The starting design was a 75-residue helical minibinder, seated against strands and a neighbouring loop of an Hsp20/alpha crystallin family protein from Trichomonas vaginalis.

Target: MSVTKTTITAPSDSFETAASYLINIELPGIAKKDVNIDISENIISVKAEKKGPCKDYTKIDSGRVYGSIESSWKVPKDGDAEKITAALNEGLLTITIPKTKKREIKINLE

Starting design: QSARAAGRFIRGLGPLSEDELRQAVSQMRPRDLRNLMFHALFSVDAPAGFSPAEREQFERASDAFIEAARARLAQ

From binder helix 3, F38 lay against target S14 and W73, and L41 against target Y21 and P76. Binder F42 nestled among target S14, Y21, I23, W73 and P76, its backbone hydrogen-bonded to that of target K74. From helix 4, E59 and D63 formed salt bridges with target K77, while binder R70 paired with target E16 and D78, hydrogen-bonded to target Y21 and sat near the like-charged target K99. All structures and binding effects were computed, with nothing measured.

Step 1. Here D45Q/R70F sharply lowered predicted binding, and the starting design remained the reference. The variant could not be placed reliably. Binder D45 had made no lasting contact, so the likelier cause was R70F, since phenylalanine cannot replace the salt bridges to target E16 and D78.

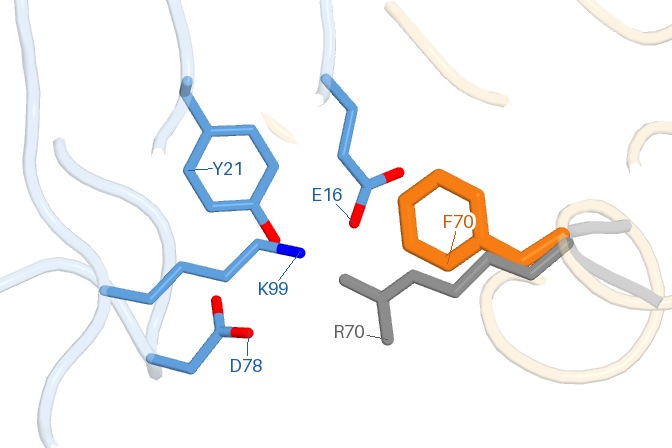
R70F laid onto the earlier pose, with the old side chain gray, the new one orange, and target E16, Y21, D78 and K99 blue. Here and below, any dashes link polar atoms that lie close in one sampled model; the description keeps to bonds found in a majority of the models.

Step 2. For this binder, E18P/R55K was predicted to help binding, and became the reference. Neither position, in helices 2 and 4, engaged the target before or after. Elsewhere, binder A40 gained a backbone hydrogen bond to target K74 and binder V44 settled against target S72, suggesting an indirect effect on seating.

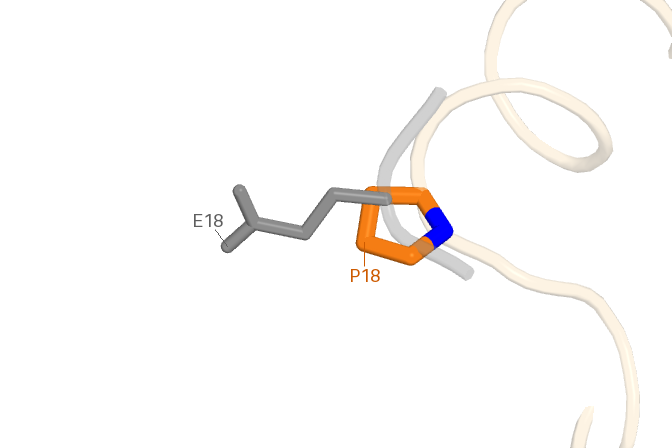
E18P, with no target residue near enough to draw.

Step 3. S43T/F50M was predicted to be highly detrimental to binding relative to the reference, and was dropped. Both were loop positions: 43 still grazed target K74, and 50 stayed out of contact. Binder E59 regained its salt bridge to target K77, but binder V44 came away from target I43, S72 and W73, a loss of packing that probably mattered more.

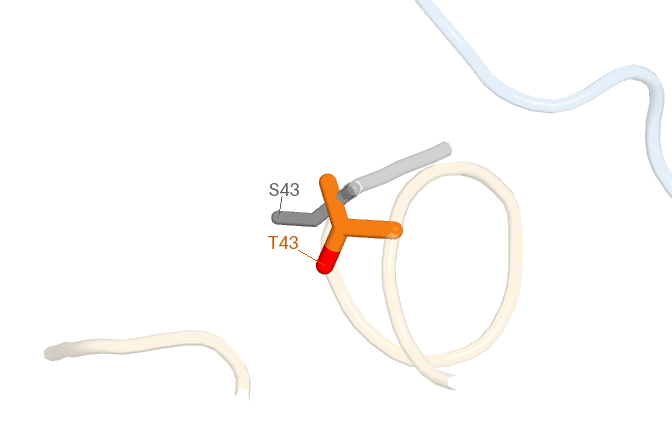
S43T, with no target residue within drawing range.

Step 4. In silico, M37H/F38S/S43D/V44S lowered affinity, so the reference stood. Binder H37 hydrogen-bonded to target E16, which methionine had only brushed, and D43 still skimmed target K74. However, F38S gave up its contact with target W73, V44S kept only a faint touch on target K74, and binder A40 lost its hydrogen bond. The small serines plausibly left nonpolar surface uncovered.

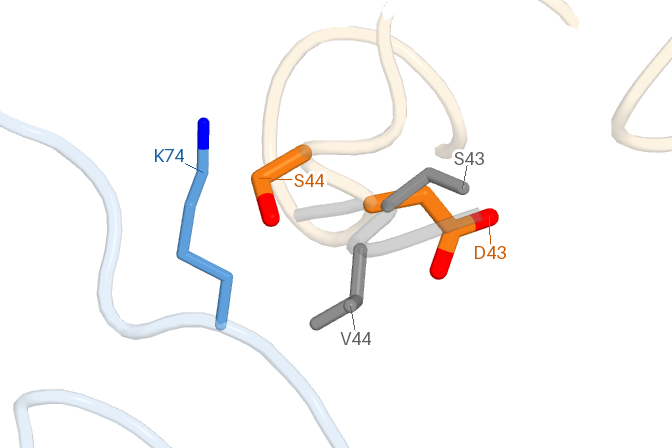
V44S and S43D beside target K74, with the old binder laid onto the new pose.

Step 5. Variant F38Y/L41F/E59R/D63L had far lower predicted affinity than the reference and was discarded. No dependable binding mode emerged. Larger rings at 38 and 41 may have crowded target W73, Y21 and P76, while D63L removed a salt bridge to target K77 and E59R put a positive charge near that lysine. These effects could not be separated.

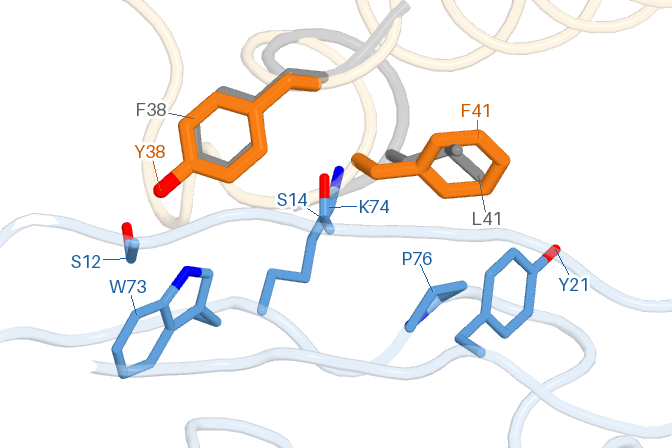
L41F and F38Y laid onto the earlier pose, with target S12, S14, Y21, W73, K74 and P76.

Step 6. Here Q27L/S43T lowered computed binding and was not kept. Position 27 in helix 2 stayed off the target, and 43 stayed marginal. Binder V44 gained a backbone hydrogen bond to target K74, and binder D45 and E59 gained salt bridges to target K74 and K77, respectively. Yet V44 again left target I43, S72 and W73, and the polar gains apparently did not compensate.

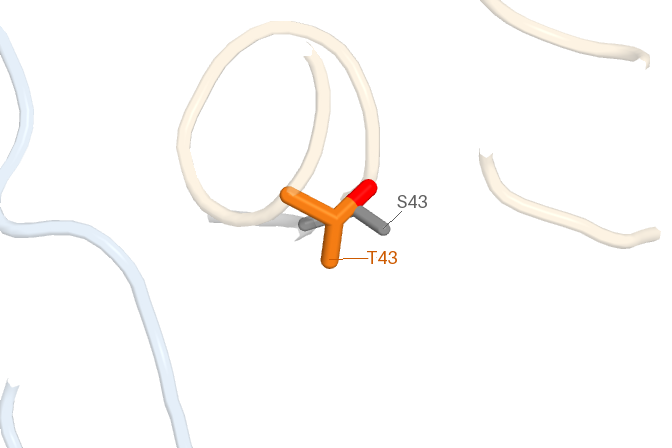
S43T, with no target residue close enough to show.

Step 7. For this binder, R11A/R29S/M37Y/F58Y helped modelled binding and was carried forward. Binder Y37 turned a glancing contact with target E16 into a hydrogen bond, as suits a hydroxyl beside a carboxylate, and binder F38 gained contact with target S14. Positions 11 and 29 stayed uninvolved, while 58 lost its faint touch on target K74. M37Y was the most plausible contributor, though it was not isolated.

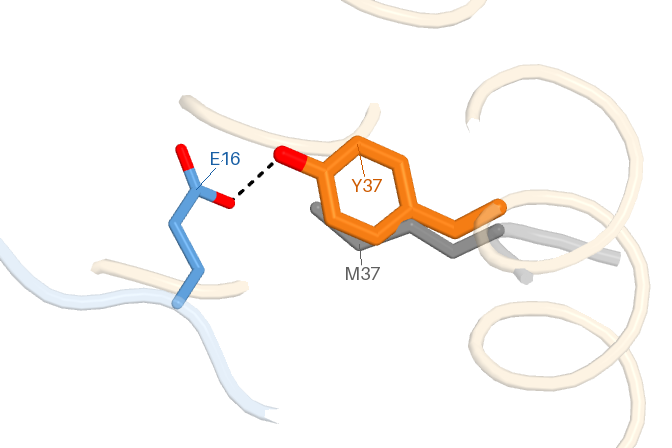
M37Y beside target E16.

Step 8. L41A/S43N/E59R/R70M was expected to be very detrimental to binding, and the reference was retained. The complex could not be modelled with confidence. Alanine probably covered target Y21 and P76 poorly, and methionine lacked the charge to pair with target E16 and D78. Binder positions 43 and 59 had been peripheral.

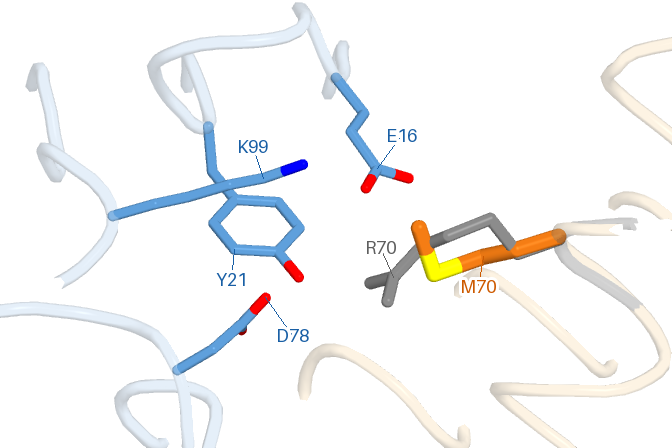
R70M laid onto the earlier pose, with target E16, Y21, D78 and K99.

Step 9. In silico, F42K/S43D greatly reduced affinity and was rejected. The binder had no trustworthy placement. Its S43 had only grazed target K74, but F42 had filled the largely nonpolar site around target Y21, I23 and W73, where burying a charged lysine would presumably be costly.

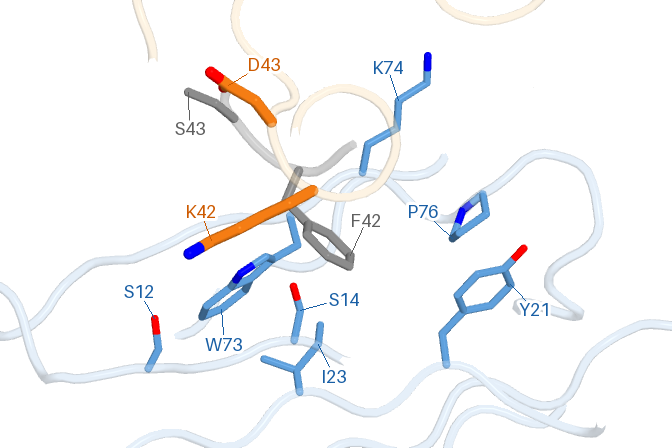
F42K and S43D, with target S12, S14, Y21, I23, W73, K74 and P76.

Step 10. Variant A11R/Q23E/P30L/S62R had lower predicted affinity than the reference and was set aside. Positions 11, 23 and 30 made no lasting target contact in either form. Binder R62 brought a positive charge near target K74, where serine had been uninvolved, and binder D63 lost its close packing against target K77. Repulsion was a reasonable explanation.

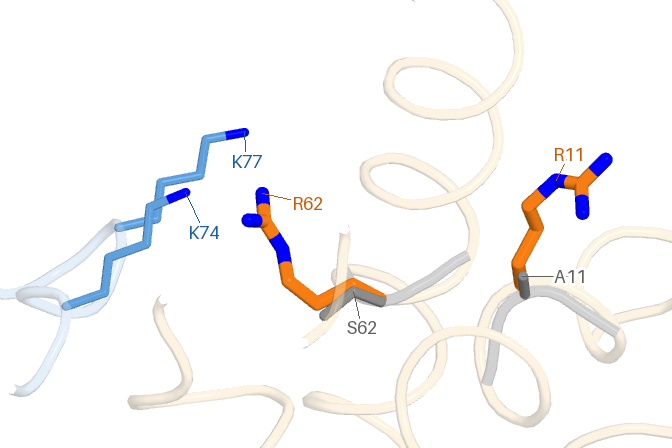
S62R and A11R, with target K74 and K77.

Step 11. Here L41M/F42Y/S43M/R70N lowered predicted binding steeply, leaving the reference unchanged. No reliable pose was found. Tyrosine added a hydroxyl that the site around target I23 may not accommodate, and short, neutral asparagine could not reproduce the salt bridges of binder R70. The methionines, replacing a well-packed leucine and a marginal serine, may also have contributed.

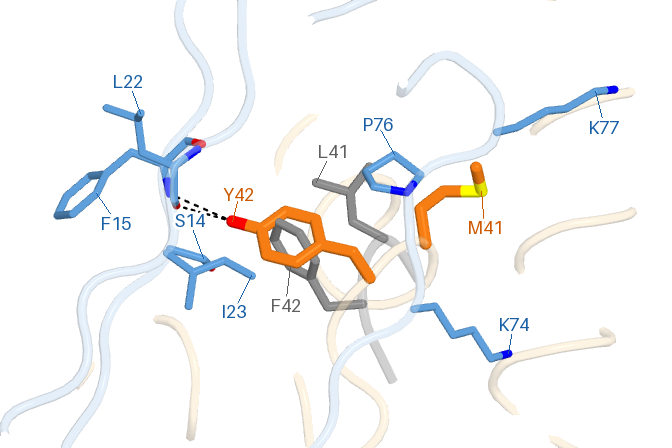
F42Y and L41M, with target S14, F15, L22, I23, K74, P76 and K77.

Step 12. For this binder, A11R/P18E/Y37M/Y58F hindered computed binding and was not adopted. All four mutations restored starting residues. Binder M37 could not keep the hydrogen bond to target E16, F58 again brushed target K74, and 11 and 18 stayed out of contact. This supported a role for Y37, although losing P18 could also have mattered.

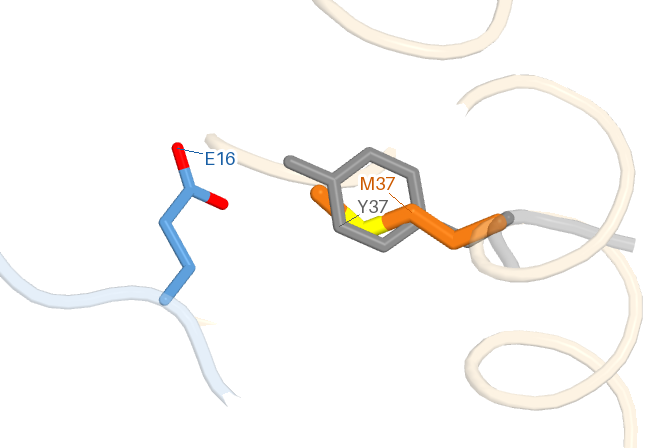
Y37M beside target E16.

Step 13. S43T/P47T was predicted to be beneficial for binding relative to the reference, and replaced it. In the binder loop, 43 still grazed target K74 and 47 remained off the target. Binder V44 and D63 lost packing against target K74 and K77, respectively, so the contacts did not explain the gain. Unlike in the earlier S43T variants, however, V44 stayed on target I43, S72 and W73, suggesting that the accompanying mutation mattered.

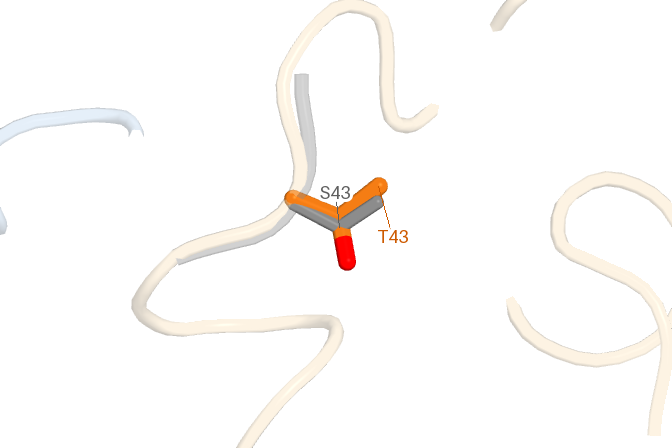
S43T, with no target residue near enough to appear.

Step 14. In silico, F38M/L41P cut affinity severely and was dropped. The binder's placement became uncertain. F38M removed the aromatic ring against target S14 and W73, while proline replaced the leucine covering target Y21 and P76 and may have distorted helix 3.

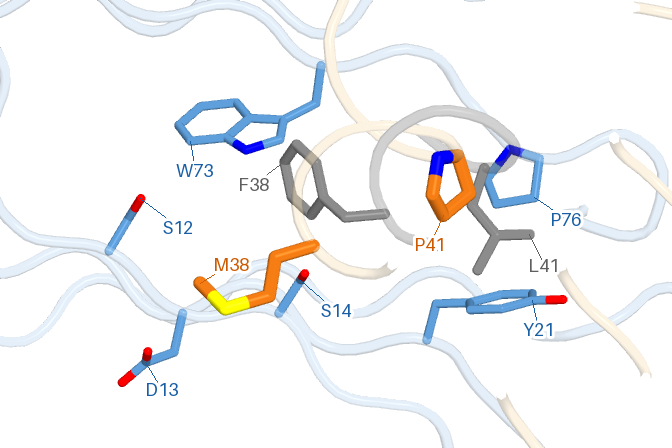
L41P and F38M, with target S12, D13, S14, Y21, W73 and P76.

Step 15. Variant L41E/E59A had much lower modelled affinity than the reference and was discarded. It yielded no convincing complex. Binder E59 had scarcely reached target K77, so L41E was the likelier cause, placing a carboxylate on the nonpolar patch of target Y21 and P76, near the acidic target D78.

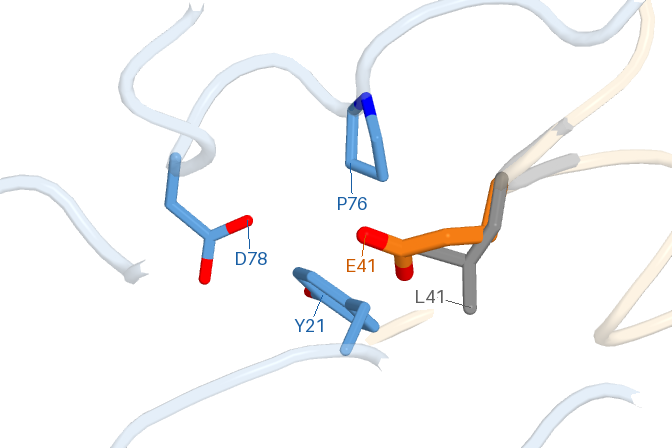
L41E laid onto the earlier pose, with target Y21, P76 and D78.

Step 16. Here Y37S/F42L/D63E/R70K strongly lowered predicted binding, and the reference held. No pose could be trusted, even with the charges preserved. Serine was probably too short to reach target E16, and leucine may have underfilled the site beside target W73. Glutamate and lysine may have altered the geometry of the salt bridges.

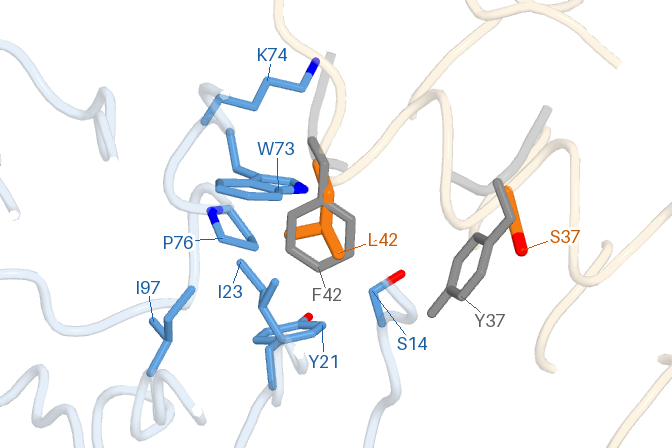
F42L and Y37S, with target S14, Y21, I23, W73, K74, P76 and I97.

The best design came from step 13. It carried R11A/E18P/R29S/M37Y/S43T/P47T/R55K/F58Y, had a confidently modelled interface, and was predicted to bind far better than the start.

Final design: QSARAAGRFIAGLGPLSPDELRQAVSQMSPRDLRNLYFHALFTVDATAGFSPAEKEQYERASDAFIEAARARLAQ

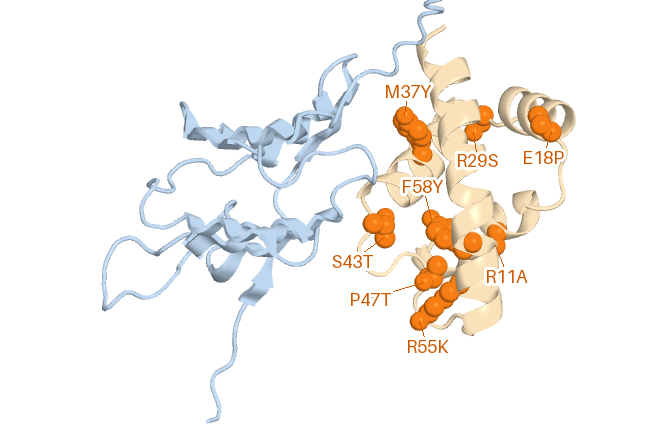
The final complex, with the target pale blue, the binder pale orange and side chains differing from the start as orange spheres.

For this target, the predictions favored a hydrophobic centre on the binder: aromatic F38 against target S14 and W73, aliphatic L41 over target Y21 and P76, F42 reaching target I23, and V44 against target I43, S72 and W73. Backbone hydrogen bonds from binder A40 and F42 to target K74 accompanied that packing. Around it they favored a hydrogen-bonding tyrosine at binder 37 for target E16, aspartate at 63 for target K77, and arginine at 70 for target E16, Y21 and D78. They disfavored variants that shrank, enlarged or charged the central residues, replaced binder R70, added positive charge near target K74 and K77, or traded the packing of binder V44 for polar contacts. Because mutations always came in groups, each single-position preference remained an inference.